# Editing a minibinder against a halobacterial LWR-salt protein

The binder covered a patch of strands and loops on the LWR-salt protein of Halobacteria, where hydrophobic side chains lay beside charged ones.

Target sequence: MDASYVFRVRFTLSPRRARIDPDAFETVLRIPAPPPGEEGWLLFRDTLWRGEANDDEHARRLCGDRLPEGVEVLSATFAEFETDEAYLAALREAVGDDLAAFRADSVREALHKYFGSSIRVDADGDPATERSGERDGESRRDDEETEEG

Starting binder, 69 residues: GYSRYSLDDLSDDEKYIVSLLYDLLAGDSKYYGKTIKIEFEDDDGDKTIIYLRIGDEFSEEDFLVYRNN

In silico complex, binder last:
């Protein structure tokens, strides 16, 4: 099971005696998400609010710490949380086990508070849409693990 | 004119800049076919201009160096 925080990072280099044209660049940085329950798994709570970085300086530092020496981060914009189904299921379970810590009445509310609409599920299986031939009256409420979608 | 140079012909500062941009930008469609110009000036005022061309896969053989003086 795998998941990553995906950031778009604008950066410049810290050159000595050089001029670079263009003088700023963009790259995509994927920060692996620790498995739910392991140290650091609550990074989303510390970093995101409704699908955006909640503190620009924190986001720049987070990304800068994961880039090579000499890279100066100008901005870090959260793009998405890229996850497989297994990680997402484990995340929902871990959040649901302690909903009070997220001040939310449901797992869906807790995850939306931080991730907004930015969760993208990669298909290790099918990224099935709700329009995939009929399932059980189109209801999404048959999951007792609070994935109420 | 200009001459082809290997990465080993560059100064440590030049190598670092070229290598870092290669590592961060190679394979990115936004930068495909773009040229980055790096102008370095040494203590004697001599200039080196490096044109780093970005493609699907960066090779150290795909940059051009002008040395002035």
């Amino acid at each position: 099971m795998d998941a990553s925080y995906v950031f778009r990072v604008r950066f410049t280099l810290s050159p000595r005696r050089a001029r670079i044209d263009p003088d700023a660049f963009e790259t995509v940085l994927r920060i692996p998400a620790p498995p739910p329950g392991e140290e650091g798994w609550l990074l989303f709570r510390d970093t995101l609010w409704r699908g955006e970085a909640n503190d620009d300086e924190h986001a720049r530092r987070l990304c800068g710490d994961r880039l090579p020496e000499g890279v100066e981060v100008l901005s870090a914009t959260f793009a998405e949380f890229e996850t497989d189904e297994a990680y997402l299921a484990a995340l929902r379970e871990a959040v649901g086990d302690d909903l009070a810590a997220f001040r939310a009445d449901s797992v869906r509310e807790a995850l939306h508070k931080y991730f907004g609409s930015s969760i993208r599920v990669d298909a290790d299986g099918d990224p099935a849409t709700e329009r995939s031939g009929e399932r059980d009256g189109e209801s999404r409420r048959d999951d007792e693990e609070t994935e109420e979608g | 004119g200009y001459s082809r140079y290997s990465l080993d012909d560059l100064s440590d500062d030049e190598k670092y800049i070229v290598s870092l941009l290669y590592d961060l930008l190679a394979g990115d469609s936004k930068y495909y076919g773009k040229t980055i110009k790096i102008e370095f000036e040494d203590d004697d005022g001599d200039k080196t201009i490096i044109y780093l061309r970005i493609g699907d896969e960066f090779s150290e053989e795909d940059f051009l160096v002008y040395r002035n003086n």

All structures and outcomes here were computed, so every statement about binding is a prediction from a modeled interface. Edits were made only to the binder, and each variant was compared with the template, the best design up to that point.

## 1. Positions 30 and 37

Loop lysine 30, salt-bridged to target Glu26, was changed to histidine, and strand lysine 37, backbone-paired with target Asp21, to glutamate. Predicted stability was essentially unchanged, and the template stayed. The salt bridge disappeared, while Glu37 kept its pairing despite the neighboring like charge, suggesting that neither lysine was essential.

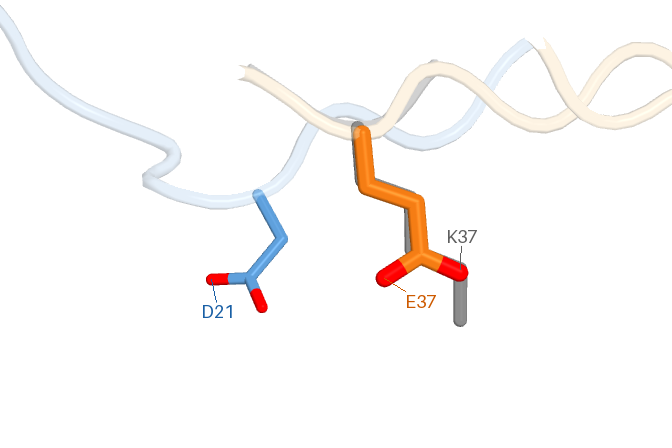
Lysine 37 to glutamate beside target Asp21, with the old side chain gray, the new one orange and target residues blue. Only one of the repeated predictions is pictured each time, with dashes for its possible hydrogen bonds; only those that persist from model to model count as bonds in the text.

## 2. Positions 21, 30 and 43

Helix leucine 21, against target Leu13 and Phe25, became arginine. Lysine 30 to glycine and aspartate 43 to asparagine replaced the loop residues salt-bridged to target Glu26 and Arg17. The model found this variant far less likely to bind and could not place it reliably. Burying a charge among hydrophobic residues was one plausible cause.

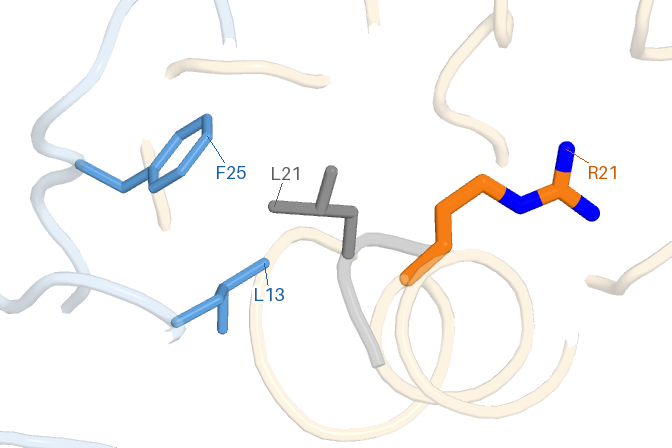
Leucine 21 to arginine, with target Leu13 and Phe25.

## 3. Positions 21 and 36

This variant combined leucine 21 to serine with isoleucine 36 to tyrosine, on a strand. Both old residues touched target Phe25, and Ile36 also met target Pro22. Severe destabilization was predicted, with no dependable binding arrangement. Serine may have left a cavity, or tyrosine crowded the surface.

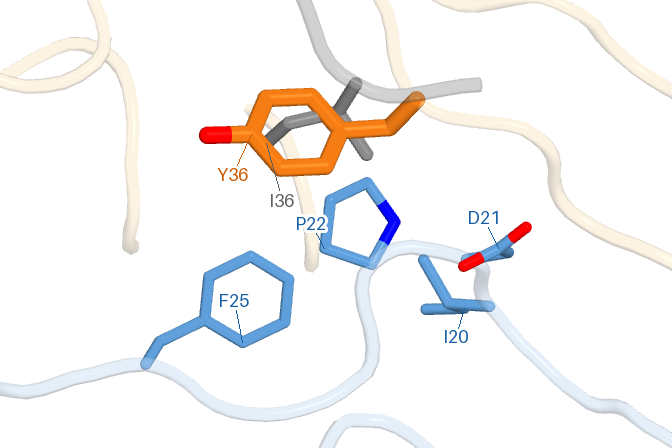
Isoleucine 36 to tyrosine, with target Ile20, Asp21, Pro22 and Phe25.

## 4. Positions 24, 37 and 40

Helix leucine 24, resting on target Phe11, became tryptophan, and backbone-paired lysine 37 became aspartate. Strand phenylalanine 40, against target Arg17 and Ala18, became leucine. Binding was much less likely by the model, and the binder's placement was uncertain. Tryptophan's bulk or aspartate's poor fit to strands could have contributed.

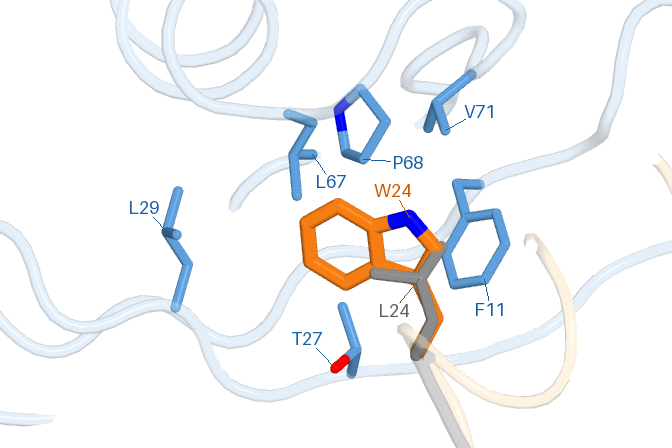
Leucine 24 to tryptophan, overlaid on the template's pose near target Phe11, Thr27 and Leu67.

## 5. Positions 13 and 28

Helix aspartate 13, which had no lasting contact, became glutamine, and loop aspartate 28, which grazed target Glu26, became glutamate. The pair was predicted to stabilize the complex and entered the template. Gln13 hydrogen-bonded to the backbone of target Arg16. Glu28 lay against target Thr27 and Val28, bonding to the latter's backbone. Each side chain was one carbon longer, which probably brought these partners within reach.

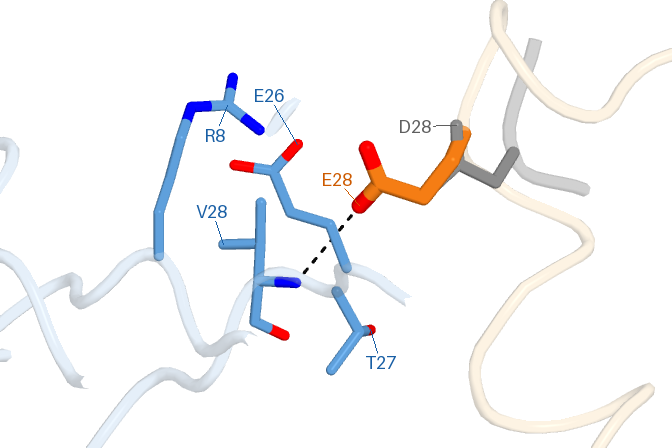
Aspartate 28 to glutamate, with target Glu26, Thr27 and Val28.

## 6. Positions 20, 25, 28 and 40

Helix leucine 20, touching target Leu13, Pro68 and Val71, became lysine, and leucine 25, touching target Phe11 and Phe25, became arginine. Glutamate 28 to aspartate and phenylalanine 40 to leucine altered residues meeting target Val28 and Ala18. The edits were predicted to destabilize the complex greatly, leaving no trustworthy pose. Two charges in the hydrophobic patch were the likeliest explanation.

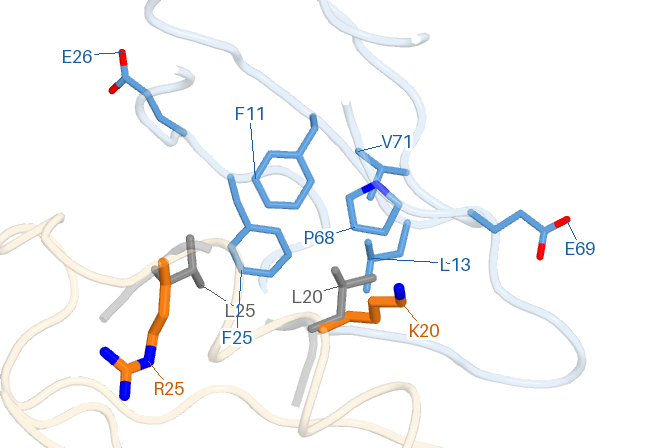
Leucine 20 to lysine and leucine 25 to arginine, overlaid on the template's pose near target Phe11, Leu13, Phe25 and Val71.

## 7. Positions 2, 12, 17 and 30

Tyrosine 2 to phenylalanine and aspartate 12 to proline affected residues without steady contacts. Helix isoleucine 17, on target Leu13, became valine, and lysine 30, paired with target Glu26, became glutamine. By the model, this variant was more likely to bind, and all four edits were retained. Val17 met target Pro15, Gln30 hydrogen-bonded to target Glu26, and Glu28 gained a bond to target Thr27. Proline may also have steadied the helix's start, although no edit could be credited alone.

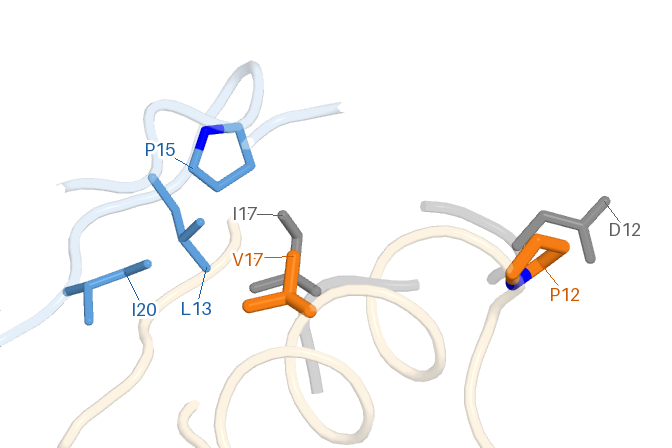
Isoleucine 17 to valine and aspartate 12 to proline, with target Leu13, Pro15 and Ile20.

## 8. Positions 16, 21, 39 and 40

Helix tyrosine 16, bonded to the backbone of target Glu69, became proline, and leucine 21, on target Leu13 and Phe25, became isoleucine. Glutamate 39 to lysine and phenylalanine 40 to tryptophan changed the strand beside target Arg19 and Ala18. Predicted stability fell sharply. Trp40 added a contact with target Arg17, but Pro16 lost the hydrogen bond and Ile21 no longer reached target Phe25. Proline might also have distorted the helix.

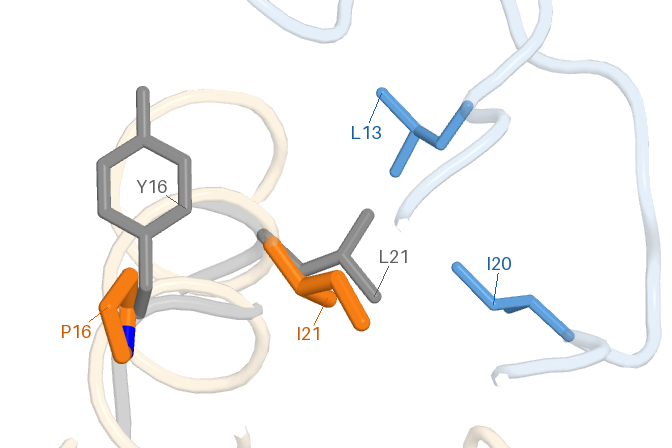
Leucine 21 to isoleucine and tyrosine 16 to proline, with target Leu13 and Ile20.

## 9. Positions 29, 35 and 55

Three loop edits were combined: serine 29 to proline, threonine 35 to proline and glycine 55 to leucine. Only Thr35 had touched the target, lightly, at Asp21. The complex was predicted to be more stable, and this variant became the template. The binder shifted, Pro35 brushed target Asp21 and Pro22, and Gln30 lost its hydrogen bond. These contacts did not explain the gain; stiffer loops might.

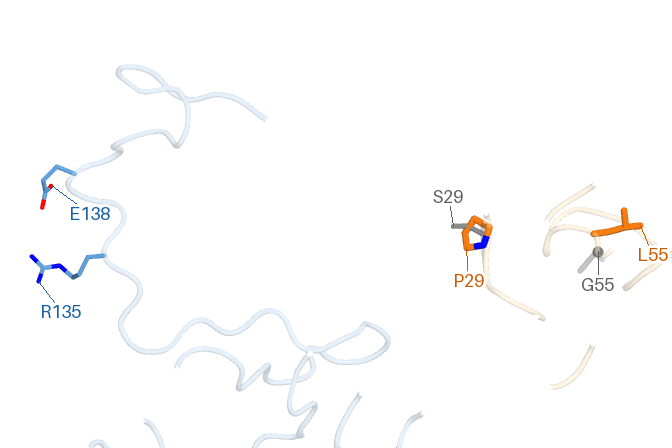
Serine 29 to proline and glycine 55 to leucine, with target Arg135 and Glu138.

## 10. Positions 24, 38 and 43

Leucine 24, on target Phe11, became arginine, and strand isoleucine 38, on target Ile20, became tyrosine. Aspartate 43, salt-bridged to target Arg17, became proline. The model rated binding far less likely. Arg24 reached target Thr27, Val28 and Leu67, but Tyr38 left target Ile20 for Ala18, Leu25 lost target Phe11, and the salt bridge vanished. The new contacts apparently could not offset the disrupted packing.

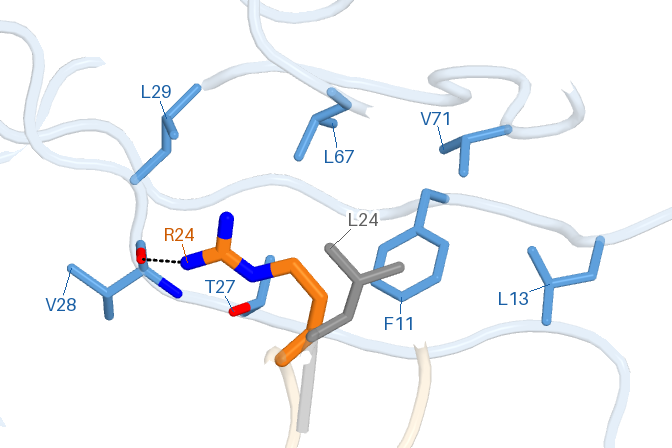
Leucine 24 to arginine, with target Phe11, Thr27, Val28 and Leu67.

## 11. Positions 24 and 41

Leucine 24 to tryptophan, at target Phe11, accompanied glutamate 41 to tyrosine, at a strand position backbone-paired with target Arg17. Strong destabilization was predicted. Trp24 additionally touched target Thr27, Leu29, Leu67 and Pro68, and Tyr41 lay on target Arg17 and Ala18. The binder moved, suggesting that the rings could not fit the template's arrangement.

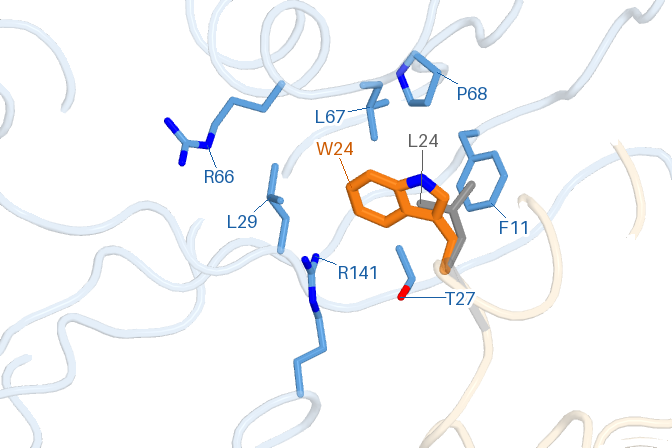
Leucine 24 to tryptophan, with target Phe11, Leu29, Leu67 and Pro68.

## 12. Positions 31, 36 and 39

Loop tyrosine 31, which touched target Phe25 and bonded to the backbone of target Glu26, became isoleucine. Isoleucine 36, on target Pro22 and Phe25, became histidine, and glutamate 39, backbone-paired with target Arg19, became asparagine. This variant was much less likely to bind, by the model. The binder shifted, losing Tyr31's interactions, the target Pro22 contact and the pairing at 39. Glu28 traded its hydrogen bonds for a salt bridge to target Arg30, apparently a poor exchange.

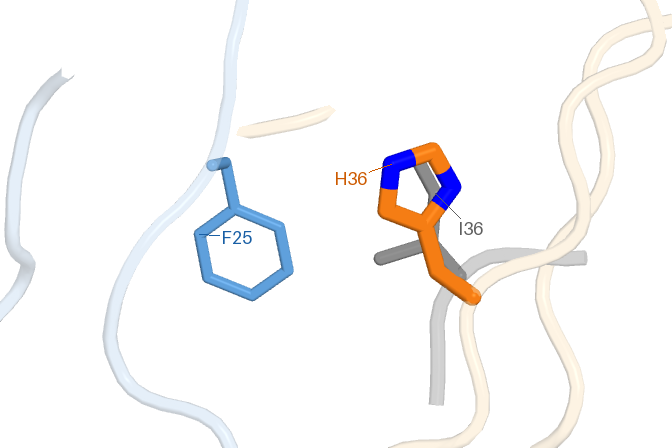
Isoleucine 36 to histidine, with target Phe25.

## 13. Positions 21 and 37

Leucine 21, on target Leu13 and Phe25, became tryptophan, and lysine 37, paired with target Asp21, became tyrosine. A large loss of stability was predicted. The contacts did not explain it, since Tyr37 kept the pairing and Trp21 added target Ile20. With the earlier substitutions at 21, the result hinted at a site shaped for leucine.

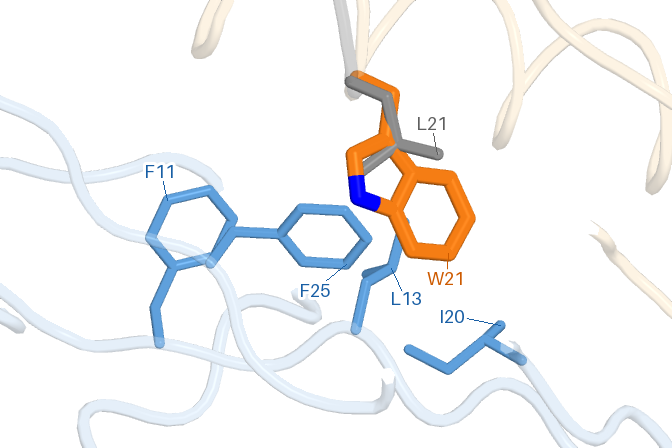
Leucine 21 to tryptophan, with target Phe11, Leu13, Ile20 and Phe25.

## 14. Positions 37 and 39

Lysine 37 to arginine and glutamate 39 to arginine changed residues paired with target Asp21 and Arg19. The model found binding about as likely as before, so the template stood. Both pairings survived, although Arg39 approached the like-charged target Arg19. Backbone bonds probably mattered more here than charge.

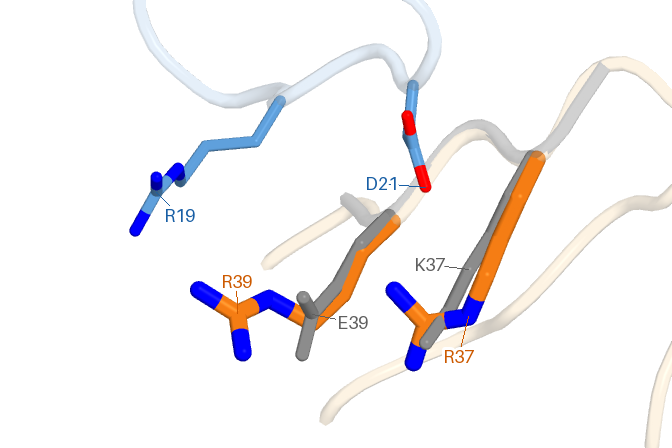
Lysine 37 to arginine and glutamate 39 to arginine, with target Arg19 and Asp21.

## 15. Positions 39 and 41

Glutamate 39 to alanine and glutamate 41 to aspartate shortened residues backbone-paired with target Arg19 and Arg17. The edits were predicted to be roughly neutral and were not kept. The pairings held, and Asp41 formed a salt bridge to target Arg19, perhaps offset by binder Lys47 nearby.

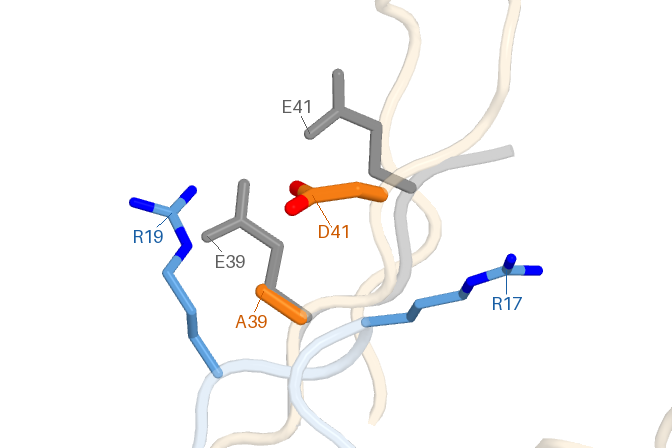
Glutamate 39 to alanine and glutamate 41 to aspartate, with target Arg17 and Arg19.

## 16. Positions 20, 38, 40 and 41

Leucine 20, on target Leu13, Pro68 and Val71, became tryptophan. Along the strand facing target Ile20, Ala18 and Arg17, the edits were isoleucine 38 to tyrosine, phenylalanine 40 to glutamine and glutamate 41 to tryptophan. Together they were predicted to destabilize the complex severely. All three new rings touched additional residues, but the binder shifted, consistent with overcrowding.

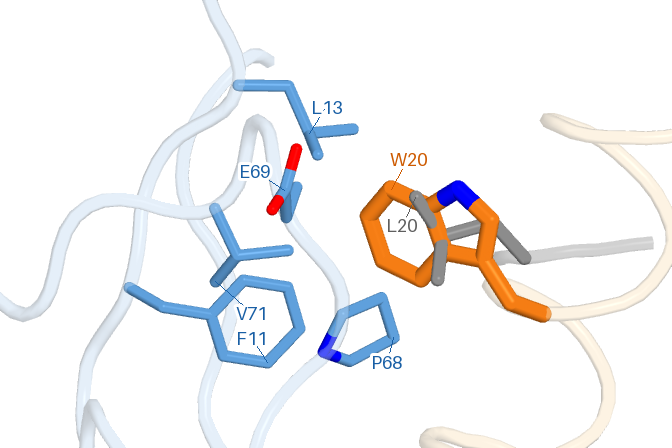
Leucine 20 to tryptophan, with target Phe11, Leu13, Pro68 and Val71.

## 17. Positions 30, 31, 39 and 42

Glutamine 30 to aspartate and tyrosine 31 to lysine altered the loop over target Phe25 and Glu26. Glutamate 39 to glutamine and aspartate 42 to asparagine altered the strand beside target Arg19 and Arg17. Binding became far less likely in the model. Lys31 salt-bridged to target Glu26 and binder Tyr32 took over Tyr31's contacts, but the pose moved and Glu28 lost its hydrogen bonds. Tyr31 may have held this loop in register.

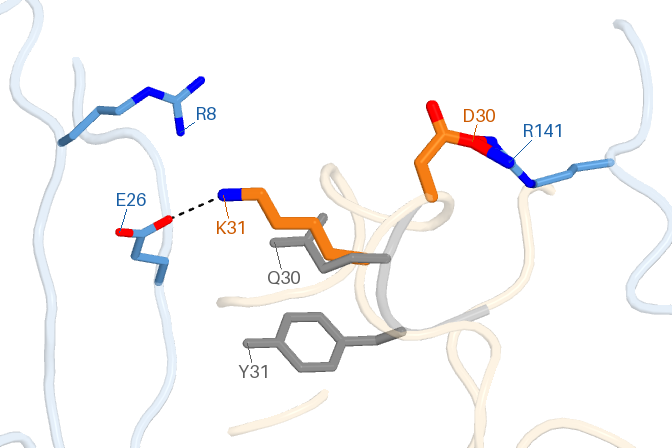
Tyrosine 31 to lysine and glutamine 30 to aspartate, with target Arg8, Glu26 and Arg141.

## 18. Positions 37 and 38

Lysine 37, paired with target Asp21, became phenylalanine, and isoleucine 38, on target Ile20, became tryptophan. The predicted complex was much less stable. Both contacts persisted, but the binder moved, possibly because position 38 had little room for a ring.

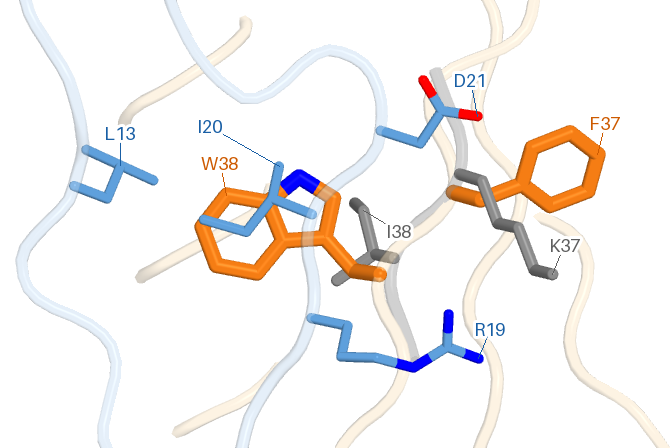
Lysine 37 to phenylalanine and isoleucine 38 to tryptophan, with target Leu13, Arg19, Ile20 and Asp21.

## 19. Positions 17, 28 and 40

Valine 17, on target Pro15, became threonine, and glutamate 28, bonded to target Thr27 and Val28, became alanine. Phenylalanine 40, on target Ala18, became leucine. The model judged this variant less likely to bind. Leu40 kept its contact, but Thr17 left target Pro15, Ala28 made no hydrogen bonds, and Ile38 lost target Ile20. These losses probably added up.

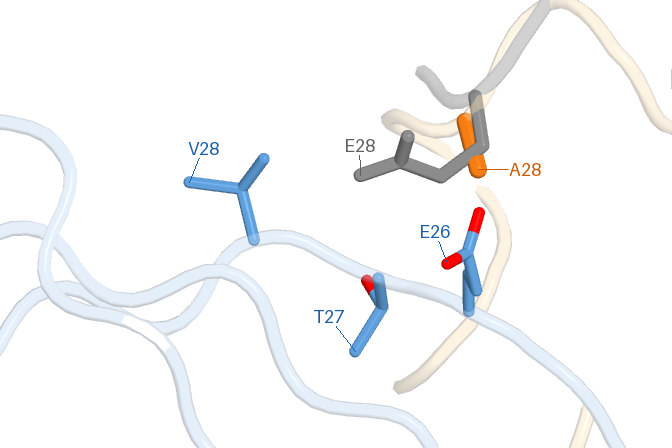
Glutamate 28 to alanine, with target Glu26, Thr27 and Val28.

## The resulting design

Variant 9, which also carried the edits of variants 5 and 7, was the best overall. It had a confidently modeled interface and was predicted to be far more likely to bind than the starting design.

Final binder: GFSRYSLDDLSPQEKYVVSLLYDLLAGEPQYYGKPIKIEFEDDDGDKTIIYLRILDEFSEEDFLVYRNN

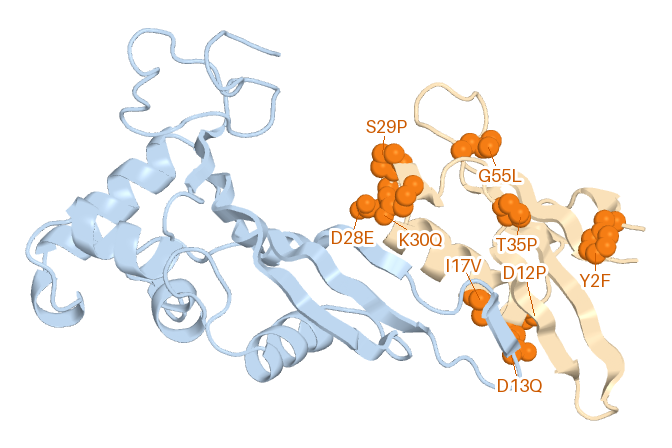
The whole complex, with the target pale blue, the binder pale orange and side chains differing from the start as orange spheres.

The predictions favored binder leucines at 20, 21, 24 and 25 over target Phe11, Leu13, Phe25, Pro68 and Val71, flanked by Val17, Tyr31, Ile36, Ile38 and Phe40. Around these, they favored side chains long enough to hydrogen-bond to the target's backbone (Gln13, Tyr16, Glu28 and Tyr31), and possibly stiffer loops. Binder positions 37, 39 and 41 paired with target Asp21, Arg19 and Arg17 through their backbones and tolerated several side chains, while Asp43 supplied a salt bridge to target Arg17.

Because edits always came in groups, individual assignments remained inferences. The predictions nevertheless argued against charges or larger rings at the helix leucines, aromatic residues at 37 and 38, replacing Tyr31 and shortening Glu28, even when a variant gained contacts.